# Editing an antibody against a Vibrionaceae LprI-like protein

The target is a lysozyme inhibitor LprI-like N-terminal domain-containing protein from Vibrionaceae.

Target sequence (residues unprefixed): MKKRFYYPMVAAFILQTFFNTAFADYSKEFDQCIDTWGASTPSVVKCMNEELSKRDKLLNTAYKQYMARIQDFRKEDLRKTQRLWIQYRDAKCGMFYHSESGSGGLEDLSDCMITETIQRTKELNEGW

Starting antibody Fv (heavy chain H:, light chain L:, each numbered sequentially): VH: QVQLVQSGAEVKKPGSSVKVSCKASGGIFVRNYIHWVRQAPGQGLEWIGRIFLELGETNYNQKFKGRATITADKSTSTAYMELSSLRSEDTAVYYCAREKGFGFWYLEYWGQGTLVTVSS VL: QIQLTQSPSSLSASVGDRVTITCSASSSIMSLYWYQQKPGKAPKAWIYYDDLLASGVPSRFSGSGSGTDYTLTISSLQPEDFATYYCQQSDDDPLTFGGGTKVEIK

Here is the predicted structure of the unmutated complex.
């Protein structure tokens, strides 16, 4: 009896922790968008598109700031890394699109794009 | 391979309306928009608006709000742009365009253009 | 809306010349894009995120700038570079383009 009661609470905590990890870096504006448009796949993809647009602006801000603080002779190397990273992100995230995955593949693709863009923004802000 | 195929050239009288179609095929698009851009002869580029194909949500350049209507048929991946109360100043090549499938607000793929001539 | 002013509106240059085109925004923007358009053709994406070359764009092209002031430079003009070049912003709706810079052979 104590084991059964504890197991549901542990399972709920594990699911909540996994869910929070999956959306940990999304903005509050994303949550508000879902509240407005609902949680259907088209609405989730729309709200993810808006989140990605925000993250793209933050990415470009971080890129410009890092470009400004590095030596002139390194700047072309940074341009090359950014171009290659964009190609890498697009190729990796494109793997989620498949005719058999339906609209769920677009959610996975969109989440991949957002997650990769957030991660790259952190890298550019830190520098190397 | 991404393709955007537009309807053919049109000649219209002032005061009438025109509806241009744009059929999209190929590619993978997170930002599943079709944009409309026009170019008058010898002039620059002017953004009319866009439609999100999944939901039919539109955004317009305020200059065209009230005259331009952008619609879509999601089942055929076709967008339409209708411009009403035509004037000679509306003579232009009308382009549909898409962003790079994972890109943001720059237009990677363009239709062939549709010449609309407004003359009396 | 954000206005983009390109300068010059046209220029004539010889093969091998260094060409610089400017684009000034009416307010600060985060990203600027460049397109090349040849007569009778749709525009082609040319430079994105201020300074990244689109696929197939020759390395003689470069972009730079921040805030309100942006440039496109061709280090050594080639015959195939005759075109009109447009800048574009998308920081705020409506999307706007510069008036264009027509590059002609001298």
């Amino acid at each position: 009896m104590k084991k059964r009661f504890y197991y549901p609470m542990v399972a709920a905590f594990i699911l909540q922790t996994f869910f929070n990890t999956a959306f940990a870096d999304y903005s509050k504006e994303f949550d508000q968008c879902i509240d407005t448009w609902g949680a259907s796949t088209p609405s989730v993809v729309k709200c993810m598109n808006e989140e990605l647009s925000k993250r793209d602006k933050l990415l470009n801000t971080a890129y410009k700031q890092y470009m400004a603080r590095i030596q002139d002779f390194r700047k072309e190397d940074l341009r090359k890394t950014q171009r290659l990273w964009i190609q890498y992100r697009d190729a990796k995230c494109g793997m989620f699109y498949h005719s058999e995955s339906g609209s769920g593949g677009l959610e996975d693709l969109s989440d991949c794009m957002i997650t990769e863009t957030i991660q790259r923004t952190k890298e550019l802000n830190e520098g190397w | 391979q991404v393709q955007l195929v537009q309807s053919g050239a049109e000649v219209k009288k002032p005061g009438s309306s025109v509806k241009v179609s744009c059929k999209a095929s190929g590619g993978i698009f997170v930002r599943n928009y079709i944009h409309w851009v026009r170019q008058a002869p010898g002039q620059g580029l002017e953004w009319i608006g866009r439609i999100f194909l999944e939901l039919g949500e539109t955004n317009y350049n305020q200059k065209f709000k009230g005259r331009a209507t952008i619609t879509a048929d999601k089942s055929t991946s076709t967008a339409y742009m209708e411009l009403s109360s035509l004037r000679s100043e509306d003579t232009a090549v009308y382009y549909c365009a898409r962003e790079k499938g994972f890109g943001f607000w720059y237009l990677e793929y363009w239709g062939q253009g549709t010449l609309v001539t407004v003359s009396s | 809306q954000i206005q983009l002013t390109q300068s010059p509106s046209s220029l004539s240059a010889s093969v091998g010349d260094r060409v610089t085109i400017t684009c000034s925004a009416s307010s600060s923007i985060m990203s600027l894009y460049w397109y090349q358009q040849k007569p009778g053709k749709a525009p082609k994406a040319w430079i994105y995120y201020d300074d990244l070359l689109a696929s197939g764009v020759p390395s003689r092209f470069s972009g730079s700038g921040s805030g309100t002031d942006y440039t496109l430079t061709i280090s050594s003009l080639q015959p195939e570079d005759f075109a009109t070049y447009y800048c574009q912003q998308s920081d705020d709706d409506p999307l706007t383009f510069g008036g264009g810079t027509k590059v002609e052979i001298k």

Every structure and effect described here comes from comparing computed predictions, not from measurement.

## 1. H:R31L/H:Y33L/H:F52T

Q: What is the predicted impact of H:R31L/H:Y33L/H:F52T on binding strength?

A: Predicted binding strength decreases, so the starting design stays. H:Leu31 rests against Val45, whereas the arginine only grazed Asn49. However, H:Leu33 cannot make the tyrosine's hydrogen bond to Asn49, H:Thr52 loses the phenylalanine's contact with Lys46, and the antibody shifts. The new hydrophobic contact probably cannot repay the loss of the aromatic rings.

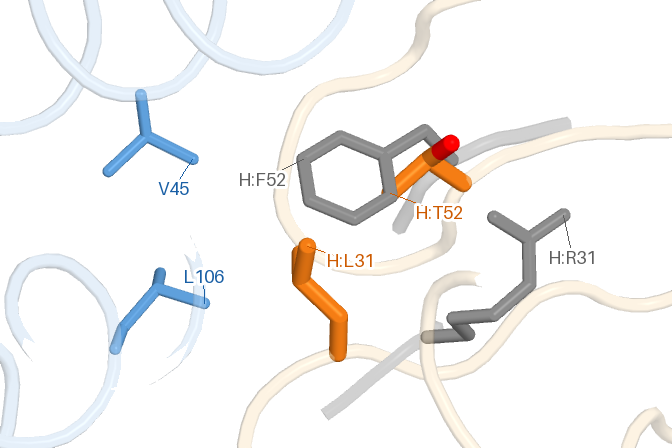
H:R31L/H:F52T near Val45 and Leu106, with the old binder overlaid on the new pose, old side chains gray, new ones orange and target residues blue. The close-ups each come from a single predicted structure, whose polar contacts are dashed; some don't hold up in repeat predictions, and the text doesn't count them.

## 2. H:I28T/H:F102I/L:S31Y

Q: How is H:I28T/H:F102I/L:S31Y expected to change affinity?

A: It probably lowers it, and the edits are dropped. H:Ile102 keeps the phenylalanine's contact with Leu109 but loses Asp90 and Met113. H:Thr28, like the isoleucine, stays peripheral. L:Tyr31 reaches further than serine and hydrogen-bonds to Asp56, but in the shifted pose L:Tyr49 loses that same partner. The new tyrosine may merely displace an existing interaction.

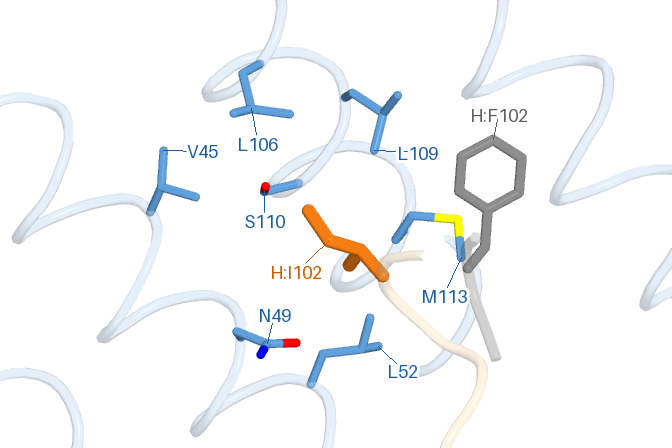
H:F102I with target residues including Leu52, Leu109 and Met113.

## 3. H:L55E/L:Y49N/L:D91Q

Q: Good or bad for predicted binding: H:L55E/L:Y49N/L:D91Q?

A: Very bad, so the starting design stays. Beforehand, H:Leu55 touches Pro42 and Lys46, the L:Asp91 backbone bonds to Lys57, and L:Tyr49 hydrogen-bonds to Asp56 while lying against Asn60 and Ile86. The variant cannot be placed reliably, so its contacts are unknown. Losing the tyrosine's combination of ring and hydroxyl is one plausible cause.

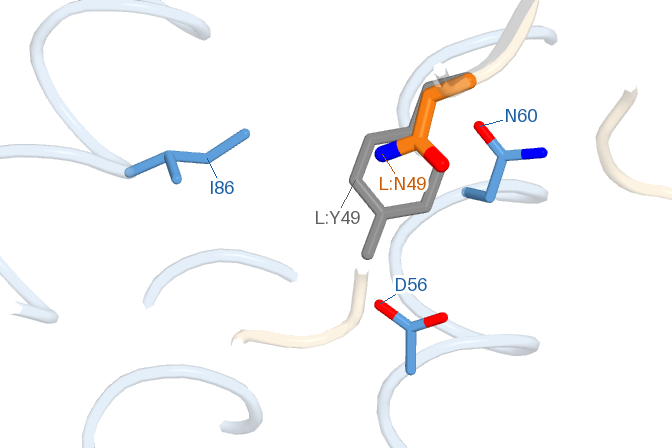
L:Y49N laid onto the earlier pose, beside Asp56, Asn60 and Ile86.

## 4. H:F104R

Q: Is the H:F104R variant predicted to be a poorer binder than the best design so far?

A: No, it is predicted to be about equivalent, and the edit is not kept. H:Phe104 lies against Leu52 and Asp56. Arginine retains only the Asp56 contact and forms no salt bridge despite its opposite charge. The ring therefore seems dispensable here.

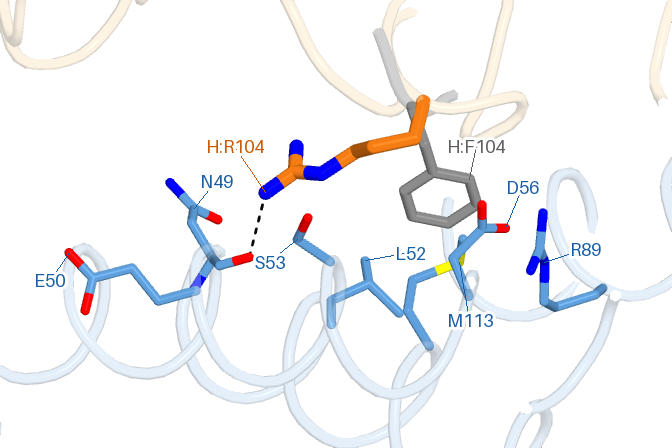
H:F104R with target residues including Leu52, Ser53 and Asp56.

## 5. H:L55E/H:E57D/H:F102V

Q: What impact does H:L55E/H:E57D/H:F102V have on computed binding strength?

A: It decreases, and the edits are discarded. H:Glu55 keeps the leucine's Pro42 contact and trades Lys46 for a hydrogen bond to the Ser43 backbone. H:Asp57 preserves the salt bridge to Lys46, while the smaller H:Val102 holds Asp90 and Met113 but loses Leu109. Reduced hydrophobic contact may explain the decline.

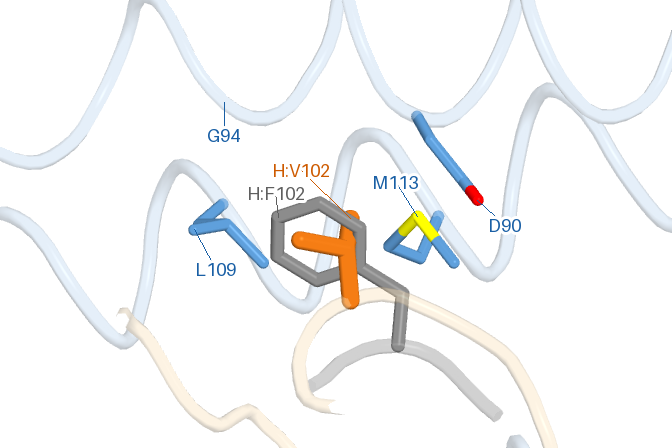
H:F102V beside Asp90, Gly94, Leu109 and Met113.

## 6. H:R31Q/L:D50Q/L:D51G

Q: How does H:R31Q/L:D50Q/L:D51G change predicted affinity?

A: It lowers it sharply, so the starting design stays. H:Arg31 only brushes Asn49, but L:Asp50 forms a salt bridge with Lys64, and L:Asp51 pairs with Arg79 and hydrogen-bonds to Tyr63. No dependable pose emerges for the variant. Removing the acids that complement this basic patch is the likeliest explanation.

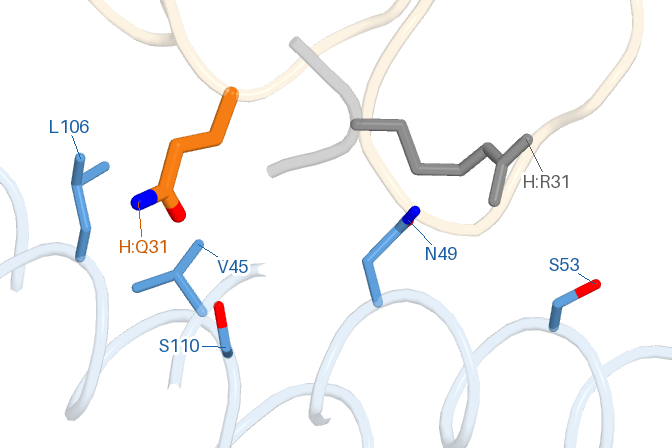
H:R31Q laid onto the earlier pose, with Val45, Asn49 and Leu106 among the residues drawn.

## 7. H:E57L/H:F102L/H:G103A

Q: Good or bad for modelled binding: H:E57L/H:F102L/H:G103A?

A: Good, and all three edits carry forward. H:Leu57 replaces the salt bridge to Lys46 with packing, which lysine's long hydrocarbon stem allows. H:Leu102 leaves Leu109 and Met113 for Ile86, and its backbone hydrogen-bonds to Asp90. The neighbouring H:Gly101 backbone gains a bond to Arg89. H:Ala103, like the glycine, makes no lasting contact, though it may stiffen the loop. No edit can be credited alone.

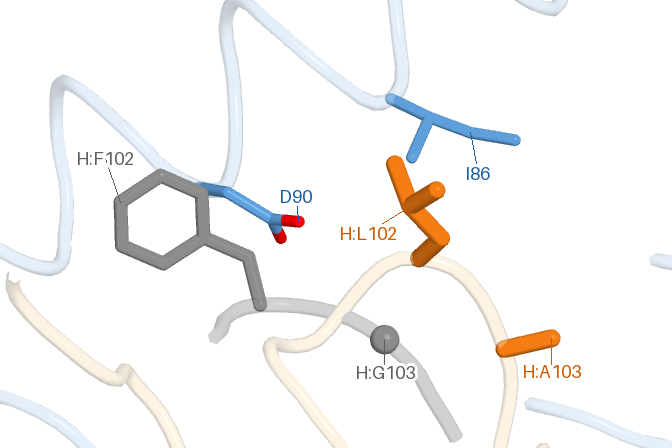
H:F102L/H:G103A near Ile86 and Asp90, with the old binder overlaid on the new pose.

## 8. H:V30P/L:S31F/L:D51I

Q: Is the H:V30P/L:S31F/L:D51I variant expected to bind more poorly than the best design so far?

A: Yes, it is predicted to be poorer, and it is set aside. H:Val30 touches Asp90, Leu109 and Met113, but proline keeps only Leu109. L:Phe31 exchanges the serine's hydrogen bond to Asn60 for contact with Ile86. L:Ile51 meets Arg83 but gives up the aspartate's bonds to Tyr63 and Arg79. The pose shifts, and nonpolar contact appears a poor substitute for these polar pairings.

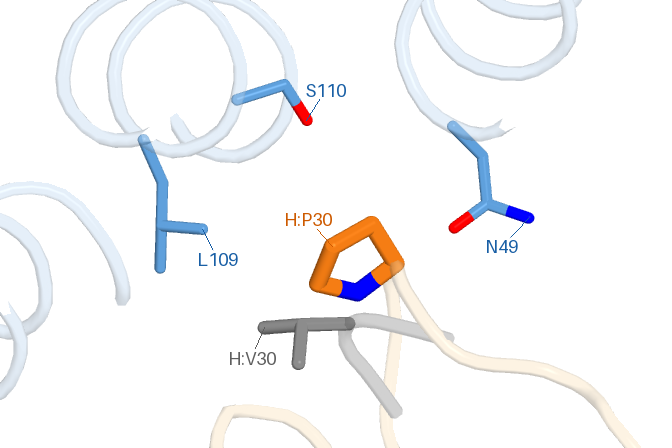
H:V30P near Asn49, Leu109 and Ser110, with the old binder overlaid on the new pose.

## 9. H:L57V

Q: What is the predicted impact of H:L57V on binding strength?

A: Predicted binding strength decreases, so H:Leu57 stays. Valine still touches Lys46 and adds Trp37, while elsewhere L:Ser31 loses its hydrogen bond to Asn60. The local contacts do not explain the decline, though leucine's longer reach may fit better.

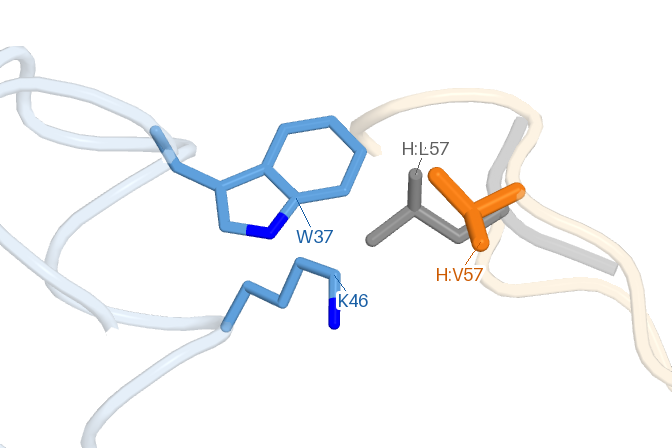
H:L57V near Trp37 and Lys46, with the old binder overlaid on the new pose.

## 10. H:F104T/L:M30W/L:S90R

Q: How is H:F104T/L:M30W/L:S90R expected to change affinity?

A: It probably raises it, and all three edits carry forward. L:Ser90 has no stable target contact, whereas L:Arg90 forms a salt bridge with Asp56 and hydrogen-bonds to Ser53, despite lying near the like-charged Lys57. L:Trp30 keeps the methionine's contacts and adds Leu58 and Thr61.

H:Thr104 only skims Asp56, where phenylalanine covered Leu52, Ser53 and Asp56, so it may make room for the arginine. The pose shifts, bringing H:Leu102 onto Leu52 and H:Ala103 onto Ser53. The edits' separate contributions are unresolved.

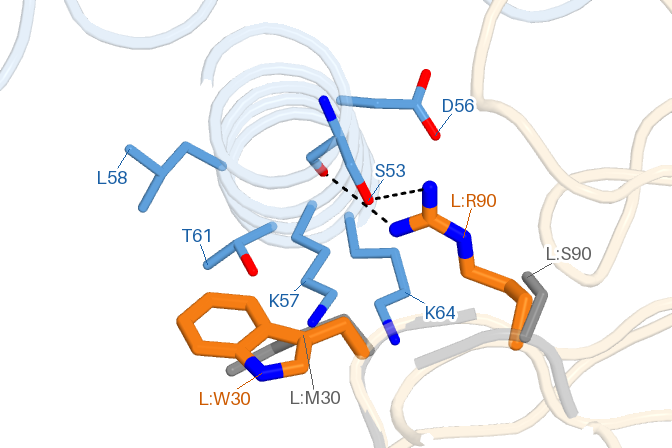
L:M30W/L:S90R beside Ser53, Asp56, Lys57, Leu58, Thr61 and Lys64.

## 11. H:L55S/H:L102V/L:D50S

Q: Good or bad for predicted binding: H:L55S/H:L102V/L:D50S?

A: Very bad, and none of the edits is kept. H:Ser55 loses the leucine's contacts with Val45 and Leu106, and H:Val102 keeps Leu52 but not Asn49. L:Ser50 reduces the Lys64 salt bridge to a hydrogen bond and loses Asn60. L:Arg90 also lets go of its bonds to Ser53. The shorter side chains seem to loosen several regions together.

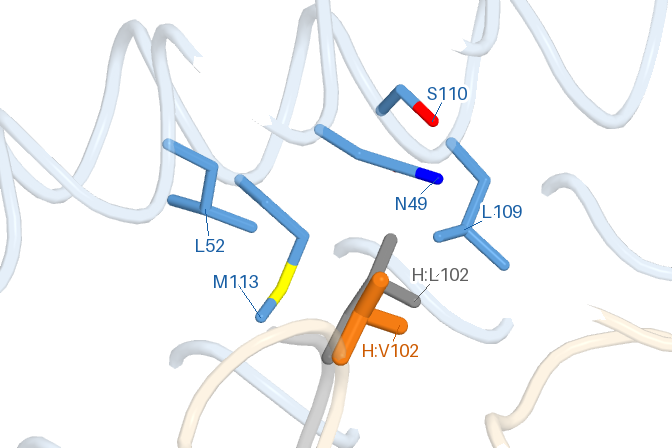
H:L102V with target residues including Asn49, Leu52 and Met113.

## 12. H:F52L/L:S31D/L:D51T

Q: Is the H:F52L/L:S31D/L:D51T variant modelled as a poorer binder than the best design so far?

A: Yes, it is predicted to be far poorer, and it is dropped. H:Phe52 sits against Val45 and Leu106, but leucine scarcely reaches Leu106. L:Asp31 loses the serine's Asn60 contact and only grazes Ile86. L:Thr51 touches Arg83 instead of bonding to Tyr63 and Arg79. The antibody adopts a different pose, perhaps because both chains lose anchors.

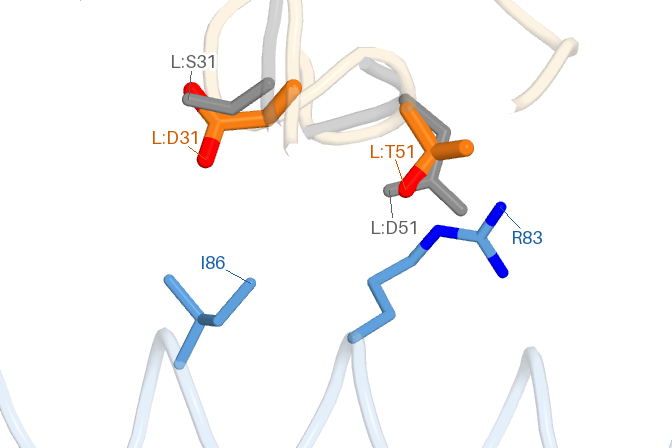
L:D51T/L:S31D near Arg83 and Ile86, with the old binder overlaid on the new pose.

## 13. H:L55Y

Q: What impact does H:L55Y have on computed binding strength?

A: It increases, and the edit carries forward. Tyrosine keeps the leucine's contacts with Val45 and Leu106 and extends to Pro42 and Ser103. Elsewhere, L:Ser31 regains its hydrogen bond to Asn60. This single edit earns the credit, probably because its broad ring covers more of a largely nonpolar patch.

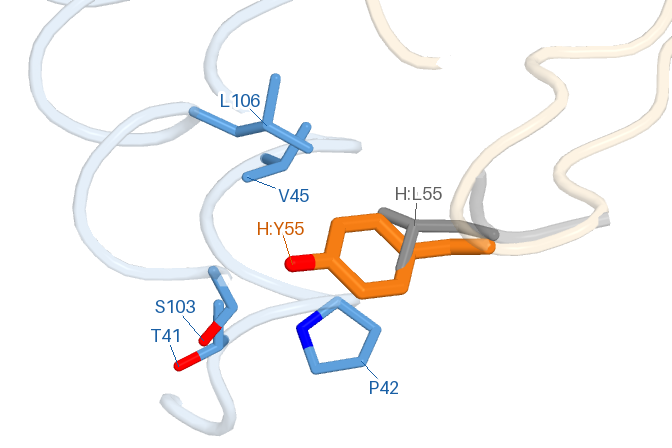
H:L55Y beside Thr41, Pro42, Val45, Ser103 and Leu106.

## 14. H:R31A/H:G101S/L:W30N

Q: How is H:R31A/H:G101S/L:W30N expected to change affinity?

A: It probably raises it, and all three edits are kept. H:Ala31 retains Leu109 but loses the arginine's contacts with Gly94 and Tyr97. H:Ser101 hydrogen-bonds to Asp90, which glycine hardly reached. L:Asn30 gives up the tryptophan's packing against Leu58 and Thr61 for a hydrogen bond to Thr61, keeping the Lys57 contact and backbone bonds to Asn60 and Lys64. Well-placed polar groups may outweigh the lost bulk, though no edit is tested alone.

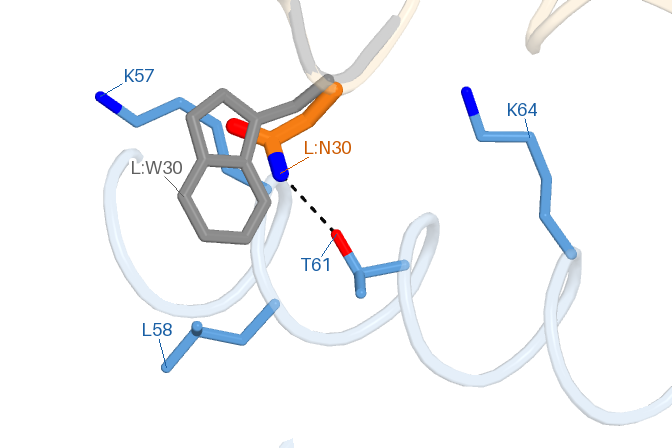
L:W30N beside Lys57, Leu58, Thr61 and Lys64.

## What this target wants from a binder

Variant 14 is the overall best, with a confidently modelled interface and far better predicted binding than the start. It carries H:R31A/H:L55Y/H:E57L/H:G101S/H:F102L/H:G103A/H:F104T and L:M30N/L:S90R.

Final sequence: VH: QVQLVQSGAEVKKPGSSVKVSCKASGGIFVANYIHWVRQAPGQGLEWIGRIFLEYGLTNYNQKFKGRATITADKSTSTAYMELSSLRSEDTAVYYCAREKSLATWYLEYWGQGTLVTVSS VL: QIQLTQSPSSLSASVGDRVTITCSASSSINSLYWYQQKPGKAPKAWIYYDDLLASGVPSRFSGSGSGTDYTLTISSLQPEDFATYYCQQRDDDPLTFGGGTKVEIK

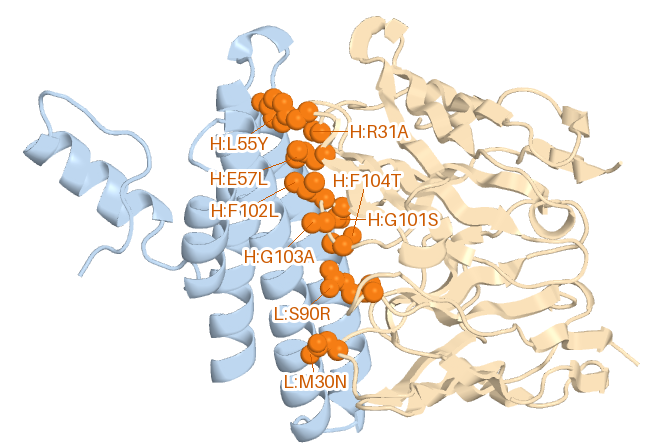
The final complex, with the target pale blue, the binder pale orange and side chains that differ from the start as orange spheres.

On the light chain, the predictions favor matched charges and hydrogen bonds. L:Asp50 faces Lys64, L:Asp51 faces Arg79 and Tyr63, and both L:Tyr49 and L:Arg90 engage Asp56. The compact, polar L:Asn30 and L:Ser31 bond to Thr61 and Asn60, respectively.

On the heavy chain, they favor aromatic H:Phe52 and H:Tyr55 over the patch formed by Pro42, Val45 and Leu106, with H:Leu57 against Lys46 and H:Leu102 against Leu52. The hydroxyl-bearing H:Tyr33 and H:Ser101 supply hydrogen bonds to Asn49 and Asp90. Position H:104 needs no ring.

The predictions disfavor removing the acids at L:50 and L:51 or the rings at H:33, H:52 and L:49. They also go against glutamate or serine at H:55, valine at H:57, valine or isoleucine at H:102, and aromatic or acidic residues at L:31. Only the findings for H:L55Y, H:L57V and H:F104R rest on single edits; the others are inferred from edits made together.